# Changes to a minibinder against a DUF2922 family protein

The starting design was a 92-residue minibinder that sat with its second helix along the target, a DUF2922 family protein, while two strands and nearby loops extended the contact.

Target sequence: MEKKTLQMVFTTQGGSTMTISVNDPKSNLTDNEVKSAMEELITLGVFTSSTGDPIAKKSAQIITQTTQELSLA

Starting binder sequence: SEEEIKEIAERLKKAFETLTSEGFNLIIKSIEAKGDSVIVRFKNGTSKTFSKPNDKRSIEILSSLAKKYEKLLKILSKLSEKSEEEEEEEEE

Folding the sequences together gives this model.
């Protein structure tokens, strides 16, 4: 079973980072779409962390996880 | 009025539940209206409080928050496979 997660990493006001994750991102997602979404999320102002609100984009990646169930019989 | 605040808090709660149930795996845990503040709690244990910074009524703050969370849903839907339909219409 394959699972994908988009991770969007931001720099916070306090100089640390925070990550917002989206499960099952579109397979045809472009770099520009992610950049635009991250900028909108910063402007939206509804997220925070222990080191403050997100103020800048830092990185983004898609993590693919594959799970294989094993037979124990 | 307090009834209007309660209605908007319910809209926010529904939007949050929709975002969570659609498998977006949002970092938002809960939204609570408490006195003249709205508290958004995140899964990482932090929270953000939105309160009246001026003479504006709590209804205006809550309405703004409702719009922000509805926009959030739209942003995340653009990124996710669960975003199943909406062609956004662009105004000129």
């Amino acid at each position: 079973m394959e699972k994908k997660t988009l991770q969007m990493v931001f720099t916070t006001q306090g100089g640390s980072t925070m990550t917002i994750s989206v499960n099952d991102p579109k397979s045809n997602l472009t770099d520009n779409e992610v950049k635009s979404a991250m900028e909108e999320l910063i402007t939206l102002g509804v997220f925070t962390s222990s080191t403050g609100d997100p103020i800048a984009k830092k990185s983004a990646q898609i993590i693919t996880q594959t799970t294989q169930e094993l037979s124990l019989a | 009025s307090e009834e209007e605040i309660k209605e908007i808090a319910e809209r926010l709660k529904k939007a949050f539940e929709t975002l969570t149930s659609e498998g977006f795996n949002l970092i938002i845990k809960s939204i609570e209206a408490k006195g003249d503040s709205v508290i958004v709690r995140f899964k990482n244990g932090t929270s953000k409080t939105f309160s009246k910074p001026n003479d504006k009524r709590s209804i205006e703050i809550l309405s703004s928050l409702a719009k922000k969370y509805e926009k959030l849903l739209k942003i995340l839907s653009k990124l996710s496979e669960k975003s199943e339909e909406e062609e956004e219409e662009e105004e000129e």

All structures here were modelled, and computation, rather than measurement, decided whether a change strengthened binding, weakened it or left it alone.

In the binder's second helix, Lys68, Tyr69, Lys71 and Leu72 covered a patch formed by the target's Leu44, Val46 and Phe47. Further along, binder Ile75 lay against the target's Ala37, Glu40 and Leu41, and binder Leu79 sat among the target's Leu6, Met8, Val22, Leu29 and Ala37. The binder's strands met the target loop running from Gly45 to Asp53, where binder Ile27 also touched target Phe47.

Each design was made from the best one so far, called the template, and compared with it.

## The binder's loops and the end of the second helix

The first design changed binder Gly23 to Trp and came out level with the template. The glycine, in a loop, had only grazed target Asn23. Tryptophan lay against the target's Ser21 and Val22 and hydrogen bonded to the Ser21 backbone. The extra contact brought no predicted gain, so Gly23 stayed.

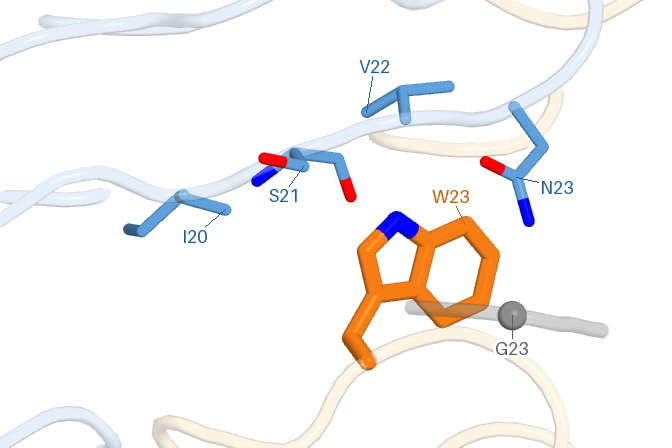
Binder Gly23 to Trp beside target Ile20, Ser21, Val22 and Asn23, with the old residue in gray, the new one in orange and target residues in blue. Here and below, any dashes link polar atoms that lie close in one sampled model; the discussion ignores those that don't recur across predictions.

Changing binder Lys78 to Leu, near the end of the second helix, gave a design predicted to bind better. Both residues made the same backbone hydrogen bond to target Lys26. The new contacts were elsewhere: binder Asn25 paired its backbone with that of target Thr48, and binder Leu26 reached target Val46. Removing a positive charge near a target lysine may have helped, though the local contacts did not show why. Leu78 entered the template.

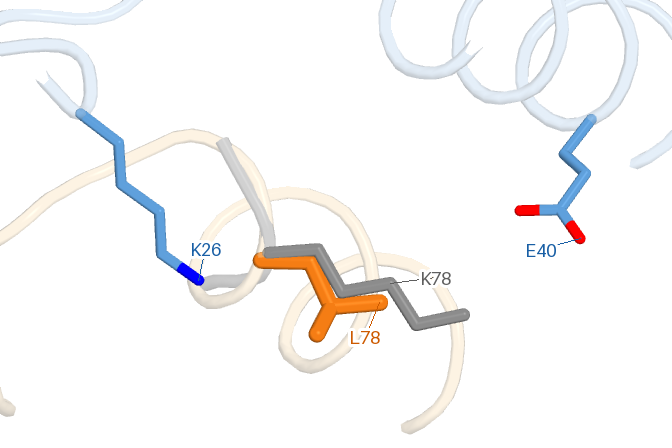
Binder Lys78 to Leu, with target Lys26 and Glu40.

Binder Glu81 to Leu, in the loop after that helix, left predicted binding about the same. Leucine gave up a hydrogen bond to the backbone of target Ser27, but kept the backbone pairing with target Asp24 and the contact with target Lys26. The acidic group therefore seemed dispensable. The template was unchanged.

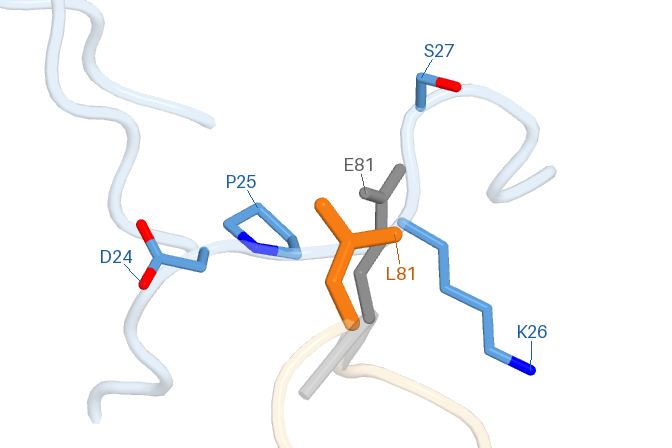
Binder Glu81 to Leu next to target Asp24, Pro25, Lys26 and Ser27.

The next design combined two binder loop changes, Ile27 to Lys and Ser80 to Ala, and was far superior by the score. In the template, Ile27 had touched the target's Val46 and Thr48 and paired its backbone with Val46. Lysine kept all that, added contact with the target's Gly45 and Phe47, hydrogen bonded to the Gly45 backbone and formed a salt bridge with target Asp53. Ala80 lost the serine's hydrogen bond to the backbone of target Asn23, and binder Leu26 came off target Val46.

Lysine plausibly suited this loop because its hydrocarbon stem could lie along it while its amine reached the acid. Neither change was tested alone, however, so the credit could not be divided. Both were carried forward.

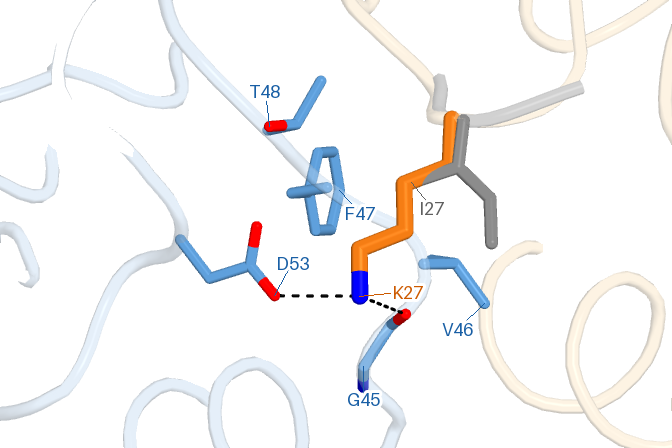
Binder Ile27 to Lys among target Gly45, Val46, Phe47, Thr48 and Asp53.

## Around the target's Val46 and Phe47

With binder Tyr69 changed to Phe in the second helix, the design was predicted to bind far worse. Either ring rested on target Val46, so the contacts did not explain the drop. The missing hydroxyl may have mattered to the binder's own structure, but that was only a guess. Tyr69 was retained.

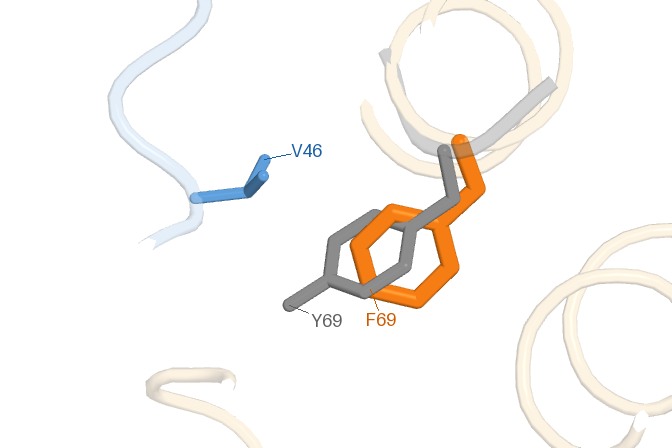
Binder Tyr69 to Phe beside target Val46.

Binder Leu26 to Trp together with Leu72 to Phe proved far inferior by the score. In the loop, Trp26 added target Val46 to the existing contact with target Phe47. In the helix, Phe72 kept the target's Leu44 and Phe47 and added Leu41. Two larger rings around the same target phenylalanine may have crowded it, though either change could have been responsible. Neither was kept.

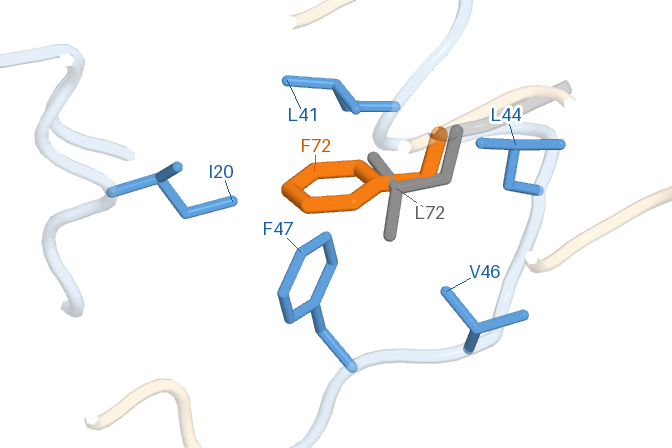
Binder Leu72 to Phe, with target Ile20, Leu41, Leu44, Val46 and Phe47.

A design carrying binder Phe24 to Tyr and Ala80 to Phe was predicted to bind worse. Tyr24 preserved the loop's contacts with the target's Ile20 and Phe47 and added a hydrogen bond to the backbone of target Ser21. Phe80 leaned on the target's Val22 and Asn23, which alanine had hardly reached. These added contacts did not account for the loss or show which change caused it, and both were dropped.

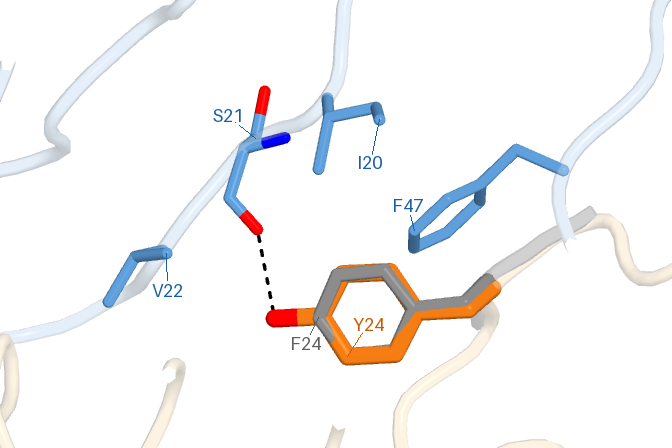
Binder Phe24 to Tyr near target Ile20, Ser21, Val22 and Phe47.

Binder Leu72 to Glu was inferior to the template by the score. Where leucine had touched the target's Leu44 and Phe47, glutamate also touched Leu41 and Val46, and the binder shifted on the target. Binder Leu76 gained target Phe47, but binder Lys27 lost it, and binder Lys68 left the target's Leu44 and Val46. The likely cost was placing a carboxylate among hydrophobic side chains with no charged partner. The change was discarded.

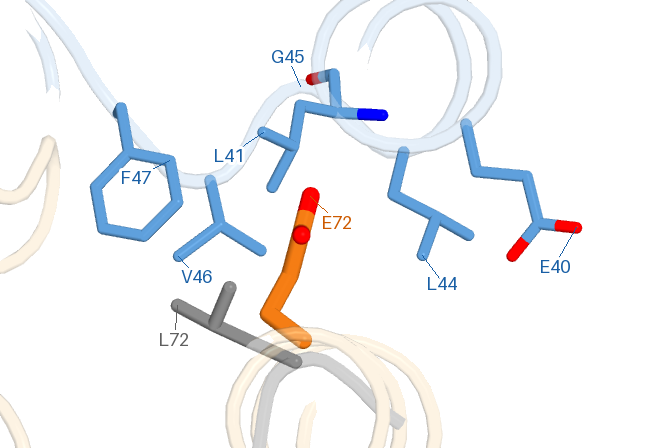
Binder Leu72 to Glu amid target Glu40, Leu41, Leu44, Val46 and Phe47.

Binder Leu72 to Ala was superior to the template by the score. Alanine touched only target Phe47, giving up Leu44, while binder Leu76, a helical turn away, now rested on the target's Leu41 and Phe47. Binder Lys27 no longer packed against the target's Val46 and Phe47 but kept its polar bonds, and binder Lys68 lost Val46. A small, nonpolar residue probably let the helix settle and engage Leu76 without the penalty of burying a charge. This design became the template.

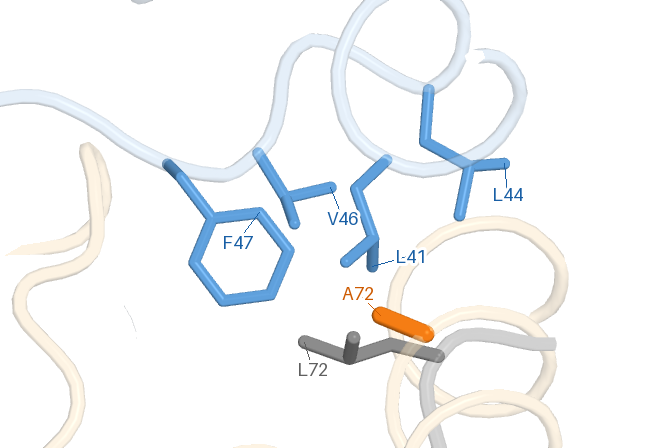
Binder Leu72 to Ala, with target Leu41, Leu44, Val46 and Phe47.

## Beside the target's Glu40 and Leu44

Changing both Lys68 and Lys71 to Arg in the binder's second helix made no appreciable difference to the score. Like the lysines, both arginines touched target Leu44. Arg68 added a hydrogen bond to its backbone, and Arg71 reached target Glu40 to form a salt bridge. Such bonds compete with water and restrain flexible side chains, which may have cancelled their benefit. The lysines stayed.

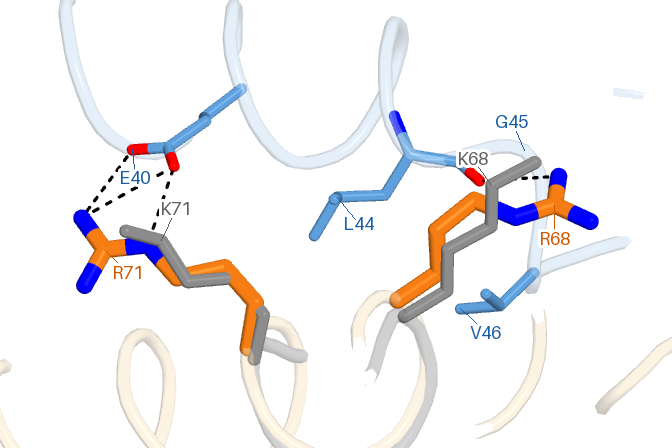
Binder Lys68 to Arg and Lys71 to Arg, with target Glu40, Leu44, Gly45 and Val46.

Tested alone, binder Lys71 to Arg roughly tied with the template. It again kept target Leu44 and bridged to target Glu40, suggesting that Arg68 had not been masking a gain in the paired design. It was not adopted.

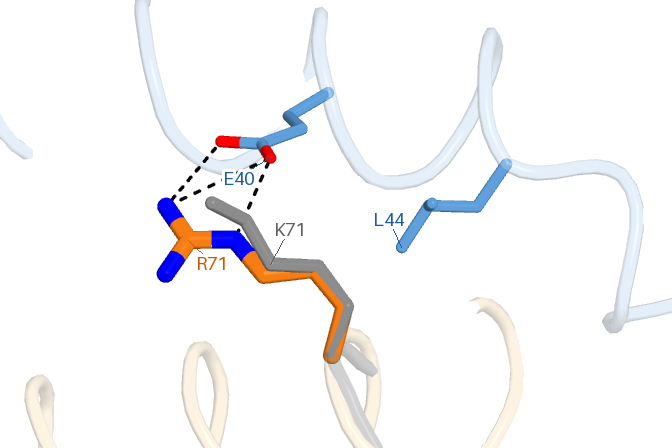
Binder Lys71 to Arg beside target Glu40 and Leu44.

## Along the target loop from Gly45 to Asp53

When binder Leu26 went to Tyr and Lys27 to Gln, the design was predicted to bind far worse. Tyr26 still touched target Phe47, and Gln27 kept the hydrogen bonds to the backbones of the target's Gly45 and Val46. However, the salt bridge to target Asp53 became an ordinary hydrogen bond, and binder Leu76 lost target Leu41. The missing charge and the bulkier residue at 26 were both plausible causes that this design could not separate. Neither change went forward.

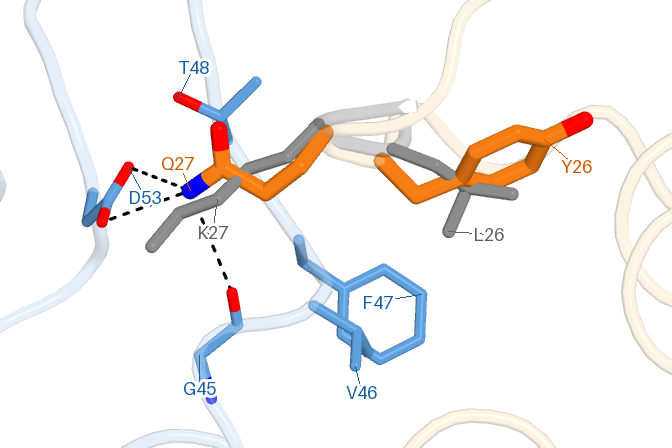
Binder Leu26 to Tyr and Lys27 to Gln, with target Gly45, Val46, Phe47, Thr48 and Asp53.

Binder Leu26 to Ala gave an inferior design by the score. Leucine had rested on target Phe47, whereas alanine only brushed it and its neighbours. New contacts from binder Leu19 to target Phe47 and from binder Ala72 to target Val46 apparently did not compensate. Leu26 stayed, its middling size seemingly a good fit.

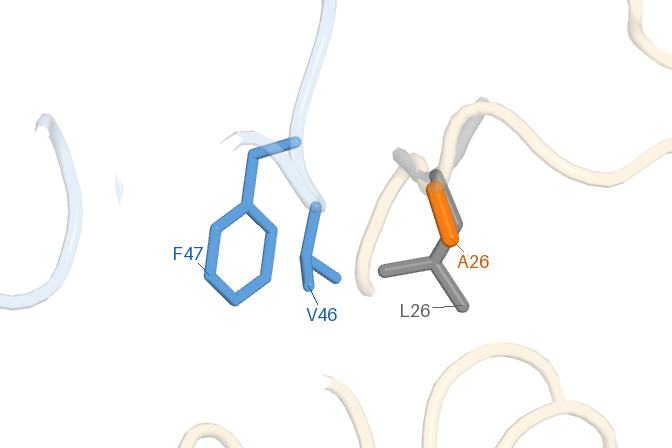
Binder Leu26 to Ala next to target Val46 and Phe47.

Pairing binder Lys68 to Arg with Glu92 to Gln left predicted binding essentially unchanged. Arg68 again added a hydrogen bond to the backbone of target Leu44, which lysine had simply touched. Position 92, at the binder's C terminus, had no lasting target contact in either form. The template stood.

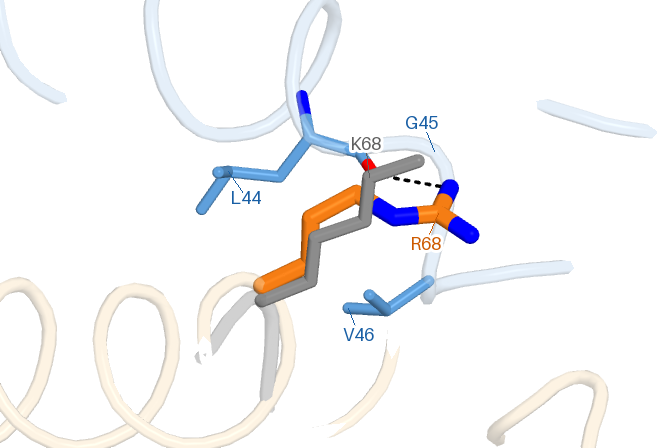
Binder Lys68 to Arg near target Leu44, Gly45 and Val46.

## Between the target's helix and strands

Binder Leu76 to Ile was predicted to bind about as well as the template. This helix position kept target Leu41 and traded target Phe47 for Val22, apparently an even exchange of hydrophobic contacts. Leucine was retained.

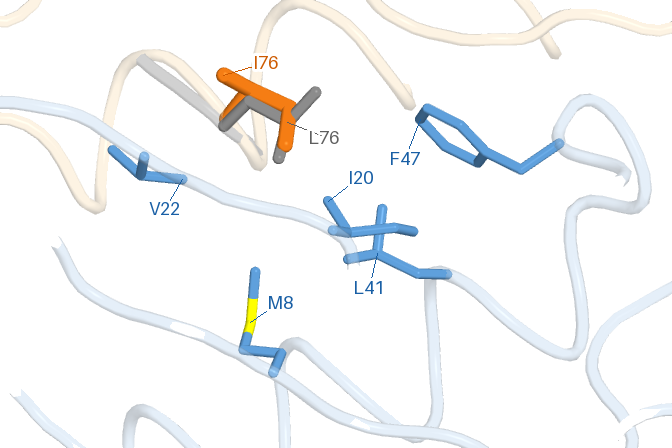
Binder Leu76 to Ile among target Met8, Ile20, Val22, Leu41 and Phe47.

With binder Leu79 changed to Trp, the design was predicted to bind worse. Tryptophan kept all of leucine's hydrophobic partners and its backbone pairing with target Lys26, and also reached target Val34. Next door, however, binder Leu78 lost its backbone hydrogen bond to target Lys26. The large ring may have fitted the pocket only by nudging the end of the helix. Leu79 stayed.

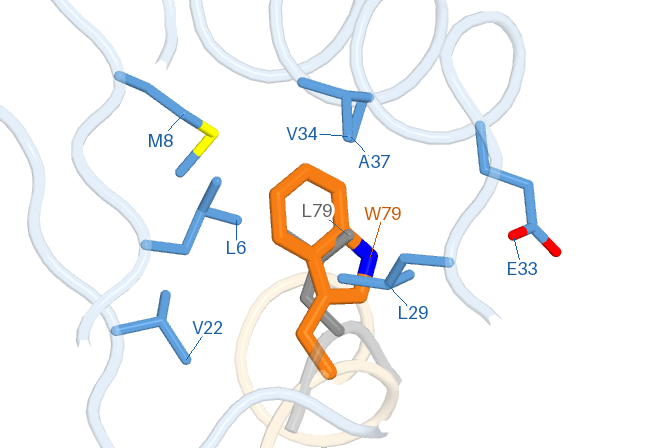
Binder Leu79 to Trp, with target Leu6, Met8, Val22, Leu29, Val34 and Ala37.

## The whole interface

The best design overall was the template reached with Leu72 to Ala, which also carried Lys78 to Leu, Ile27 to Lys and Ser80 to Ala. It was predicted to bind far better than the starting design, and its interface was modelled with confidence.

Final binder sequence: SEEEIKEIAERLKKAFETLTSEGFNLKIKSIEAKGDSVIVRFKNGTSKTFSKPNDKRSIEILSSLAKKYEKALKILSLLAEKSEEEEEEEEE

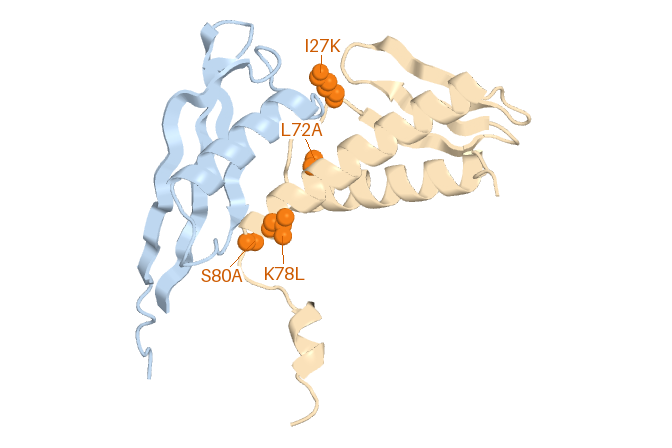
The final complex, with the target in pale blue, the binder in pale orange and side chains that differ from the start as orange spheres.

The predictions favored a binder helix with modestly sized hydrophobic side chains: Leu79 in the pocket between the target's helix and strands, Ile75 against the target helix, leucine or isoleucine at 76, and a small alanine at 72 over target Phe47. On the same binder helix, they preferred tyrosine to phenylalanine at 69 and leucine to lysine at 78, for reasons the contacts left open.

In the binder's loop, the favored arrangement put Phe24 and Leu26 against target Phe47, paired the backbones of Asn25 and Lys27 with the target's Thr48 and Val46, and offered the charge of Lys27 to target Asp53. That lysine was only ever judged alongside another change.

Extra polar bonds from binder positions 68 and 71 earned nothing. The predictions argued against an acid at binder position 72, alanine at 26 and tryptophan at 79 and, less certainly because the changes came in pairs, against new or larger aromatic side chains at 24, 26, 72 and 80. Overall, they favored side chains sized to the target's hydrophobic surface over ones that simply touched more of it.